# Minibinder substitutions at the interface with an Xcc1710-like protein

The target was the Xcc1710-like domain-containing protein from Acidihalobacter.

Target sequence: MKLTEDKAGARYLINAHEPGRVTINHVVHTRSLIVGPERLVVEWRPRNMAELRLDDIDEVLIDAPEIVLLGTGNRQQFPNAEILGRFAAAGIGCEVMDNAAACRTYTVLTSERRRVIAALLLGD

Starting minibinder: QDFYDRLYYEFPDFKRQFADFDEESPNYDAVARAYRFVLEVRLRVLRGEEPDPETRRRALEAMDFLAEALQ

Co-folded model of the target and the binder:
């Protein structure tokens, strides 16, 4: 029955989102996380954009993703140039957006077997 | 010229609008394909790639479609 939801071979699918929460493979999460087609990290350190540091980006880049979607919470917030520079130095595309857009975009990109990572800030 | 301006200034609106777009719409698949295509072109441009004229033309057409469909 759930085979149609895994059509792109992605192990981790985003089923739903709302302020401060995301449902991945039918499990609700309320702490910041990193989700990709083959990896889920459920205890990503920064709660929100104000806490985000360069070292947090290293964890996002471990699997050398092609595309990173940085979900900045309920509203789009731009990271400082140092954070964006880290992605640029790695040659990795980073799209900054609010979490609703990040979840929708992740779903669209995983249907193409792209190595996309969504890093979602779920805290206040 | 117009292509780059639209990627920079129009596409951010499409992100939010697509997030709210009805998944049950009969147009959903077409909208999702157009959004995905423009996003992929945008990401290549932001990394410093210069898309060929045909890719730019297709992206402009996709953005026209998105502007209409997401309104």
């Amino acid at each position: 029955m759930k085979l149609t939801e895994d059509k792109a071979g992605a192990r981790y699918l985003i089923n739903a989102h709302e302020p401060g929460r995301v449902t991945i493979n039918h499990v609700v999460h309320t702490r910041s996380l990193i989700v990709g087609p083959e990896r889920l990290v459920v205890e990503w350190r920064p709660r929100n954009m104000a806490e985000l540091r360069l070292d947090d980006i290293d964890e996002v880049l471990i699997d050398a993703p092609e595309i990173v979607l940085l979900g900045t919470g309920n509203r789009q917030q731009f990271p400082n140039a140092e954070i964006l520079g880290r992605f640029a130095a790695a040659g990795i595309g980073c799209e900054v957006m609010d979490n609703a857009a990040a979840c929708r975009t992740y779903t669209v990109l995983t249907s193409e077997r792209r190595r996309v990572i969504a890093a979602l800030l779920l805290g206040d | 010229q117009d292509f780059y301006d639209r990627l920079y200034y129009e596409f951010p609106d499409f992100k939010r609008q697509f997030a709210d777009f009805d998944e049950e719409s009969p147009n959903y698949d077409a909208v999702a394909r157009a959004y995905r295509f423009v996003l992929e072109v945008r990401l290549r441009v932001l990394r410093g790639e210069e898309p060929d004229p045909e890719t730019r033309r297709r992206a402009l057409e996709a953005m026209d479609f998105l502007a209409e469909a997401l309104q």

All structures, and the effects of all substitutions, were computed predictions rather than measurements.

## The target's helical face and strands

The first variant combined A19Y and Y35N. Binder A19, in helix 1, had rested against target A100 and A101, its backbone hydrogen-bonded to R104, while binder Y35, in helix 2, had hydrogen-bonded to target T105. Per the model, the pair probably lowered affinity greatly relative to the starting design. No reliable pose emerged. Tyrosine may have been too bulky for the alanine site, or asparagine too short to reach T105.

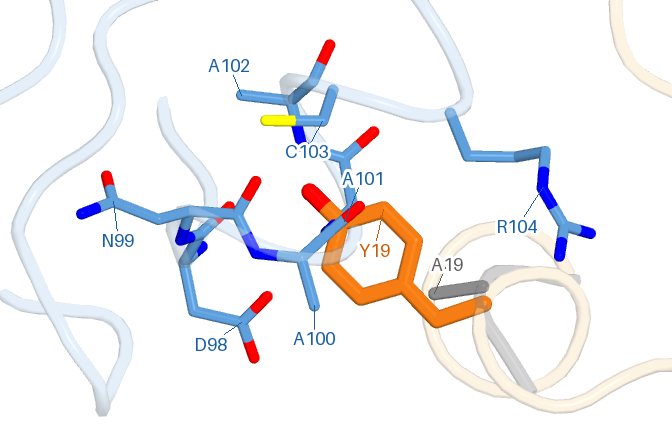
A19Y overlaid on the earlier pose near target A100, A101 and R104, with the old side chain gray, the new one orange and target residues blue. The close-ups each come from a single predicted structure, whose polar contacts are dashed; the discussion ignores those that don't recur across predictions.

R16P, L43E and L46V came next. Binder L43, in helix 2, had packed against target strand residue I67, whereas R16 had only grazed target Q76 and D98, and L46 target E95. With these substitutions, the predicted complex was far weaker and its geometry uncertain. Proline could have disrupted helix 1, and glutamate would have put a charge against a hydrophobic side chain.

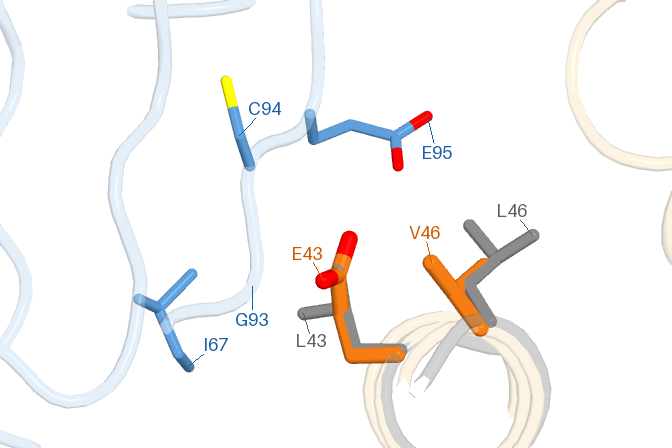
L43E and L46V overlaid on the earlier pose near target I67, G93 and E95.

R33K, L43K and R47M all lay in helix 2. Binder R33 had lacked a steady partner, L43 had contacted target I67, and R47 had brushed target E66 and G91. The variant behaved in the model as a severely compromised binder and could not be placed with confidence. One reading was that the surface around I67 accepted neither sign of charge.

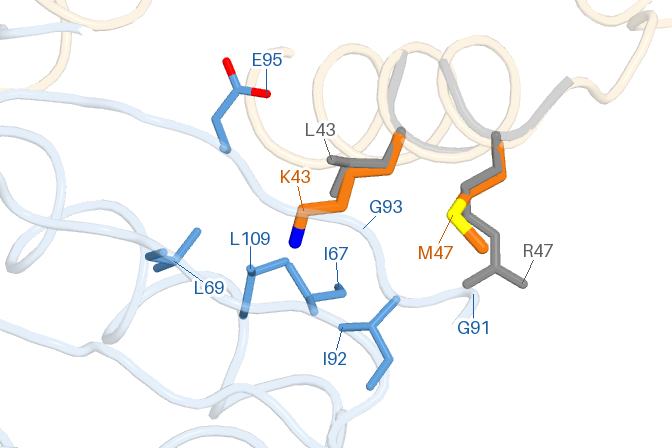
R47M and L43K overlaid on the earlier pose near target I67, G91, I92 and G93.

F11H and R16H replaced helix 1 residues that had made only glancing contacts, F11 with target E95 and R16 with target Q76 and D98. Evaluated against the target, the variant showed a predicted loss in affinity. Binder H16 now lay against target D98, while H11 still only skimmed E95. These contacts did not explain the loss.

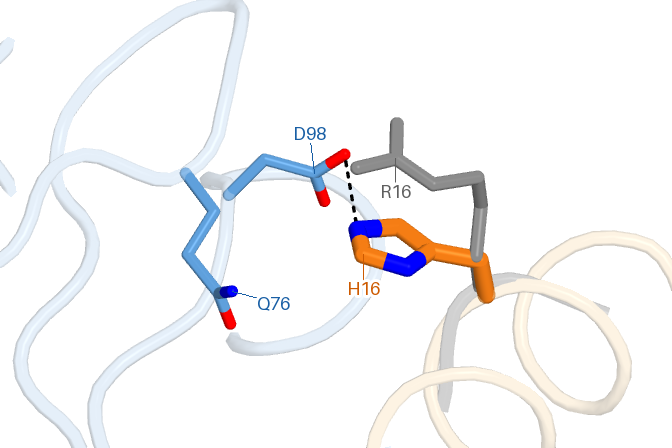
R16H beside target Q76 and D98.

R16Y, F18D and Y35T altered the peripheral R16 and two aromatic binder residues. F18 had packed against target R104 and V108, and Y35 against target T105. The combination was predicted to strongly disfavor complex formation, and gave no dependable pose. Removing both rings plausibly stripped away much of the packing on the target's helical face.

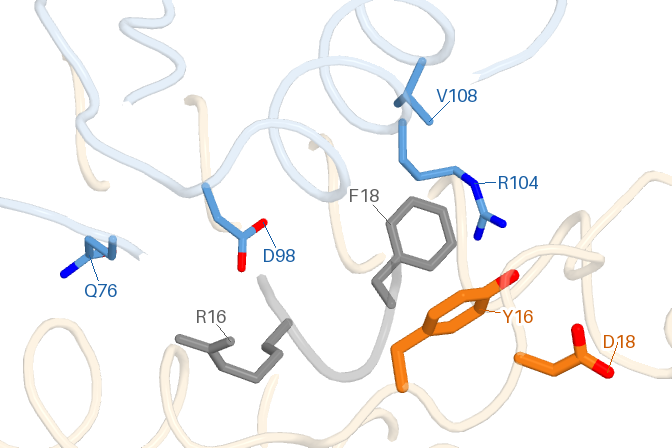
R16Y and F18D overlaid on the earlier pose near target Q76, D98, R104 and V108.

## Along binder helix 2

Y28F and R47M lay toward opposite ends of helix 2, where Y28 had leaned on target R104 and R47 had scarcely reached target E66 and G91. In silico, the pair raised affinity, and this variant became the incumbent, the design on which further substitutions were made. Binder F28 kept the R104 contact, M47 settled against target G91, I92 and G93, and R36 shifted from target V108 to L109. Flexible, uncharged methionine may have suited the glycine-rich patch better than arginine, although neither substitution was tested alone.

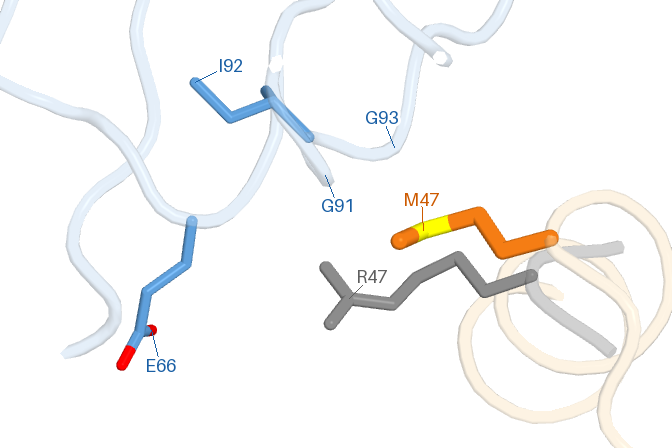
R47M beside target E66, G91, I92 and G93.

A19D, F28D and Y35Q changed the binder residues that had covered target A100 and A101, R104, and T105, respectively. Per the model, affinity probably fell far below the incumbent's, and no trustworthy pose remained. Although target R104 was positively charged, this face seemed to need close packing more than acidic partners.

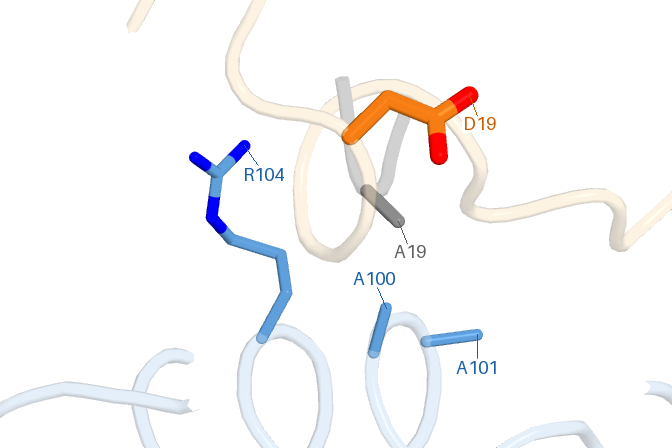
A19D overlaid on the earlier pose near target A100, A101 and R104.

R36I, E40D and A67K were introduced together. Binder R36 had touched target L109 and formed a salt bridge with E112, E40 had paired with target R114, and A67, in helix 3, had made no steady contact. The modelled complex was much tighter, and all three substitutions were carried forward. Binder I36 gave up the salt bridge but packed against target V108 and L109, and F28 also reached V108. Binder D40 kept the R114 bridge despite lying near the like charge of target E66, while K67 remained without a partner. Better hydrophobic coverage of the target helix was a plausible cause, though the individual contributions were unresolved.

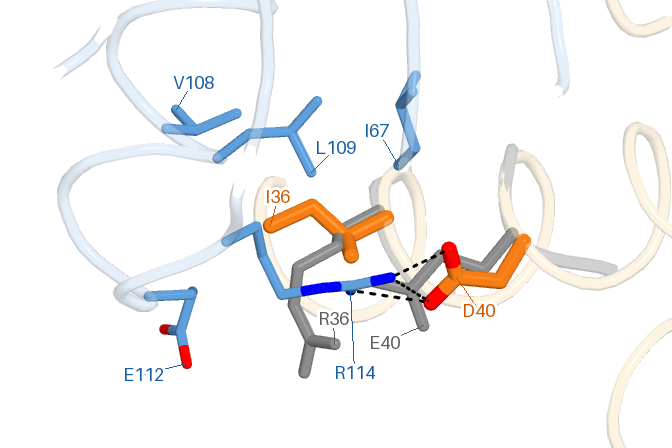
R36I and E40D beside target V108, L109, E112 and R114.

## The target's strands and the binder loop

E23K and L43K changed a binder loop residue that had grazed target R104 and the leucine that, in the incumbent, lay across target I67, G93 and E95. The variant was predicted to be a much poorer binder, with no well-defined pose. Repulsion between binder K23 and target R104, lost hydrophobic packing at position 43, or both could have been responsible.

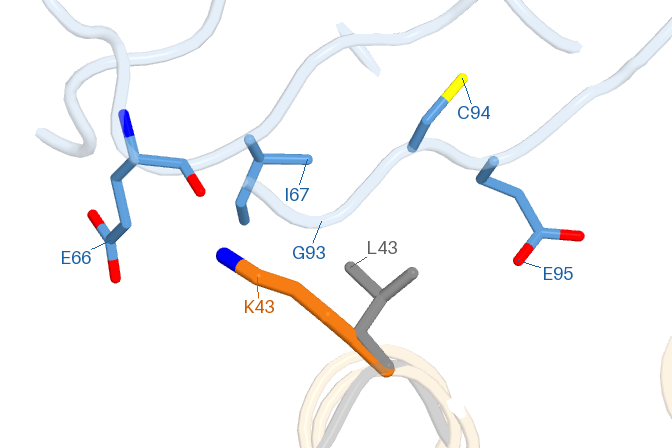
L43K overlaid on the earlier pose near target E66, I67, G93 and E95.

Y9K and R42H replaced binder Y9, which had no steady target contact, and R42, which had formed a salt bridge with target E95. Assessed against the target, the variant showed essentially no change in computed affinity, and the incumbent was retained. Binder H42 packed against and hydrogen-bonded to E95, while binder K15 lost its own salt bridge to E95 and A32 lost contact with target V108. A hydrogen-bonding partner therefore appeared sufficient for E95 in this setting.

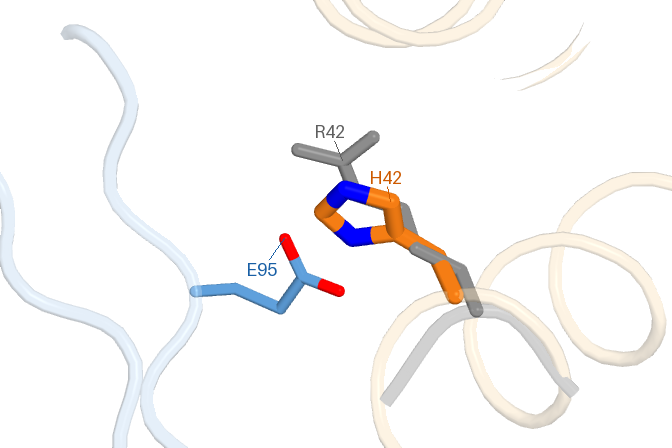
R42H beside target E95.

R33K and L43K paired a conservative change at a binder position lacking steady contacts with replacement of the leucine on target I67, G93 and E95. Together they were expected to disfavor complex formation heavily, and the binder's placement was unresolved. Because R33K preserved charge away from the contact surface, L43K was the likelier cause.

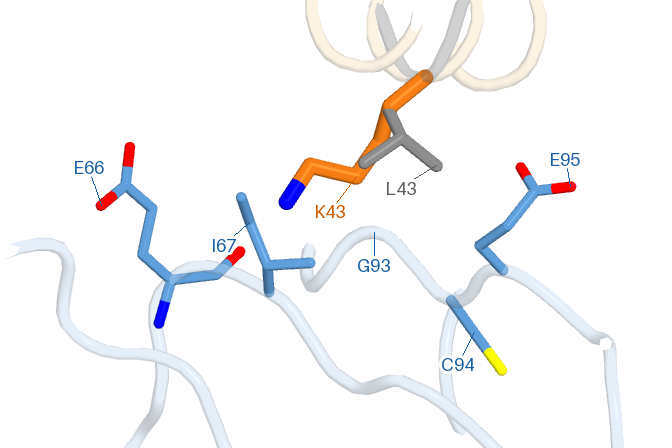
L43K overlaid on the earlier pose beside target I67, G93, C94 and E95.

R42H, L43K and F65L altered the binder's E95-bridging arginine, the adjacent strand-packing leucine and a helix 3 residue without a steady partner. In silico, affinity dropped sharply. The binder adopted a different pose, in which H42 had no lasting contact and K43 only brushed target E66. The earlier tolerance of R42H pointed toward L43K, although F65L might have affected the binder's fold.

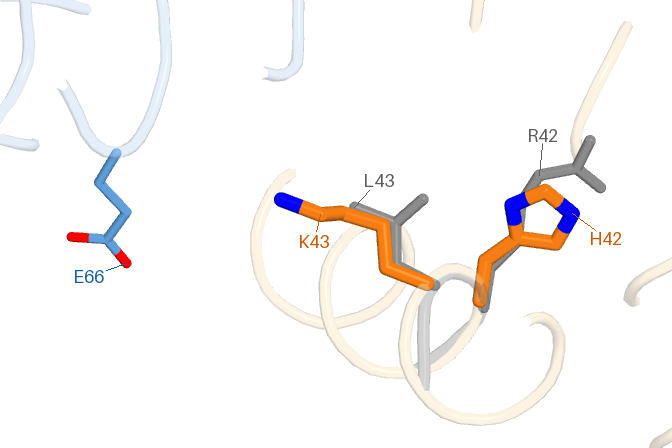
L43K and R42H near target E66, with the earlier binder overlaid on the new pose.

D20V and L43K combined a change at binder D20, which had not steadily touched the target, with the same replacement opposite target I67. Per the model, the pair probably caused a large loss of affinity. The pose again changed, leaving binder V20 grazing target Q76 and K43 without a partner. Lysine apparently could not replace leucine's packing, even with acidic target residues nearby.

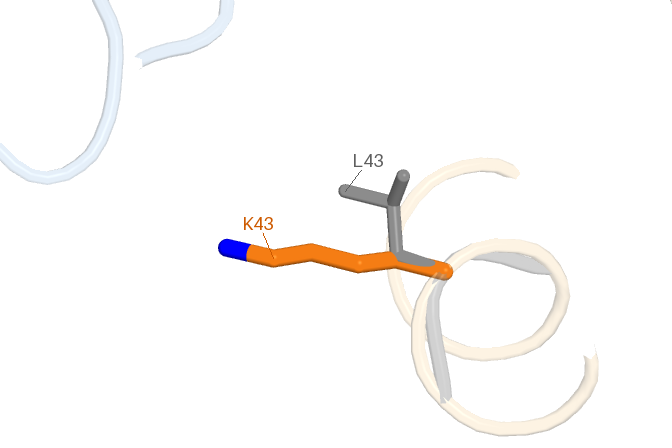
L43K with the earlier binder overlaid on the new pose and no target residue close enough to draw.

E23K and L46S affected marginal contacts, those of binder E23 with target R104 and binder L46 with target E95. When both were introduced, the predicted complex was far weaker. Binder K23 still skimmed R104, S46 made no steady contact, and A32 lost its packing against target V108. These small changes did not readily explain so large an effect. Charge repulsion near R104 or poorer support of helix 2 may have contributed.

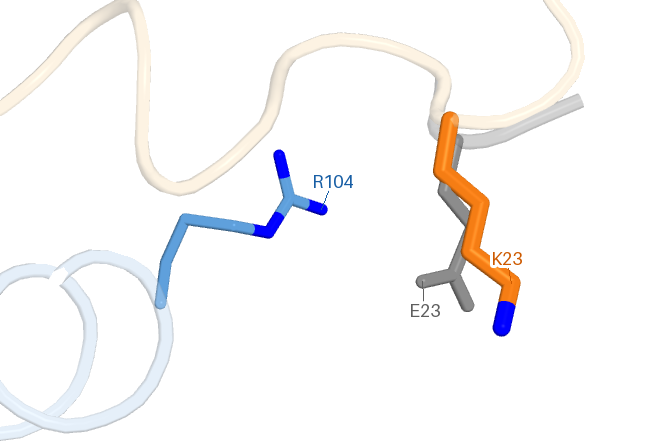
E23K beside target R104.

## Between target V108 and E95

A32Q and L39F enlarged two helix 2 residues, which had contacted target V108 and E95, respectively. The variant behaved in the model as a weaker binder. Binder Q32 retained V108, F39 touched target I67, L69, E95, T105 and L109, and I36 gained target E112. However, binder F28 lost V108 and L43 lost E95. The added bulk may have displaced neighbors that already fitted well.

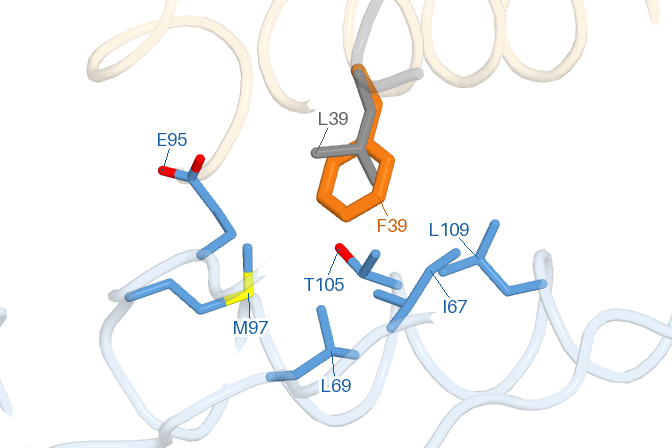
L39F among target I67, L69, E95, M97, T105 and L109.

F18D and R42T removed the binder ring that had lain on target R104 and V108 and the arginine paired with target E95. Modelling against the target indicated a large loss in affinity and yielded no reliable pose. As in the earlier F18D variant, aspartate probably could not supply the ring's packing, and threonine may have been too short to reach E95.

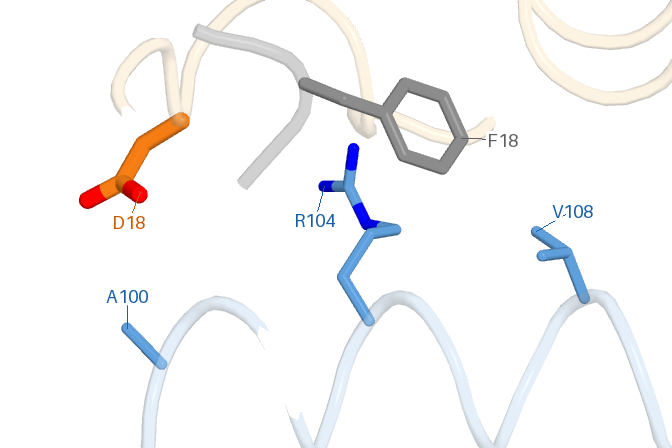
F18D overlaid on the earlier pose near target A100, R104 and V108.

F18Q, R42Y and M47F changed the same two binder positions along with M47, which had rested on target I92 and G93. The set was predicted to disfavor complex formation strongly, and its arrangement on the target was uncertain. A neutral polar residue may also have been inadequate at position 18, although rigid rings at 42 and 47 could equally have crowded the target's strands.

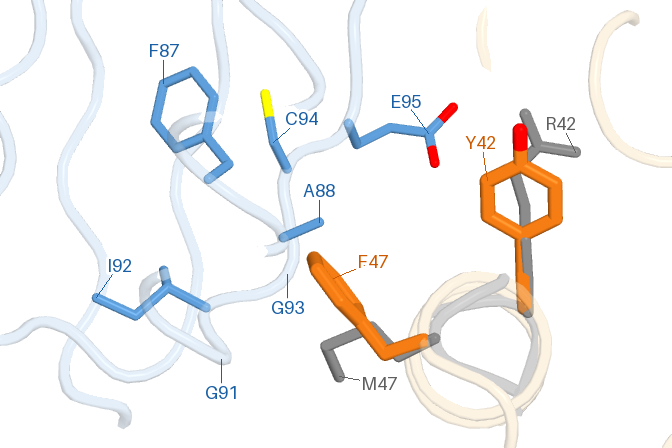
M47F and R42Y overlaid on the earlier pose near target G91, I92, G93 and E95.

## The interface as a whole

The best design carried Y28F, R36I, E40D, R47M and A67K. It was predicted to bind far better than the starting design, with a confidently modelled interface.

Final sequence: QDFYDRLYYEFPDFKRQFADFDEESPNFDAVARAYIFVLDVRLRVLMGEEPDPETRRRALEAMDFLKEALQ

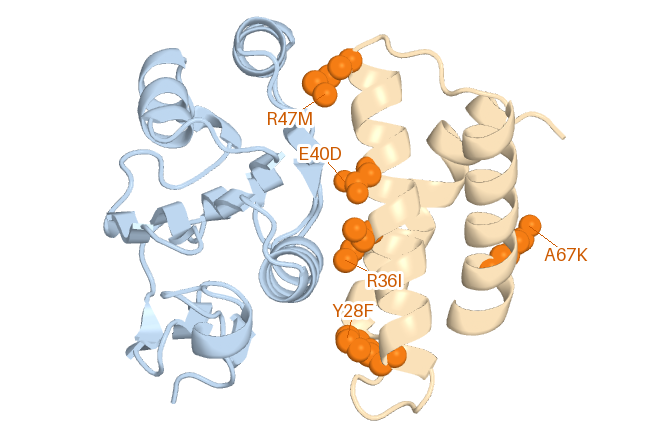
The final complex, with the target pale blue, the binder pale orange and side chains that differ from the start shown as orange spheres.

The predictions favored hydrophobic coverage of two target surfaces. On the helical face, binder F18 and F28 supplied rings against target R104 and V108, small A19 and A32 fitted against target A100/A101 and V108, and aliphatic I36 covered target V108 and L109. Binder Y35 added packing and a hydrogen bond to target T105. On the strand side, nonpolar binder L43 and M47 covered target I67, I92 and G93, with the moderately sized L39 against target E95. Polar contacts completed the interface: binder K15 and R42 paired with target E95, where histidine at 42 also appeared acceptable, D40 paired with target R114, and the backbones of binder F18 and F21 hydrogen-bonded to target R104.

The predictions disfavored variants with a charge at binder position 43, polar replacements for the rings at 18, 28 or 35, larger residues at 19, 32 or 39, or lysine at 23 near target R104. Because every variant carried several substitutions, these preferences remained inferences, with a hydrophobic residue at position 43 the most consistently supported.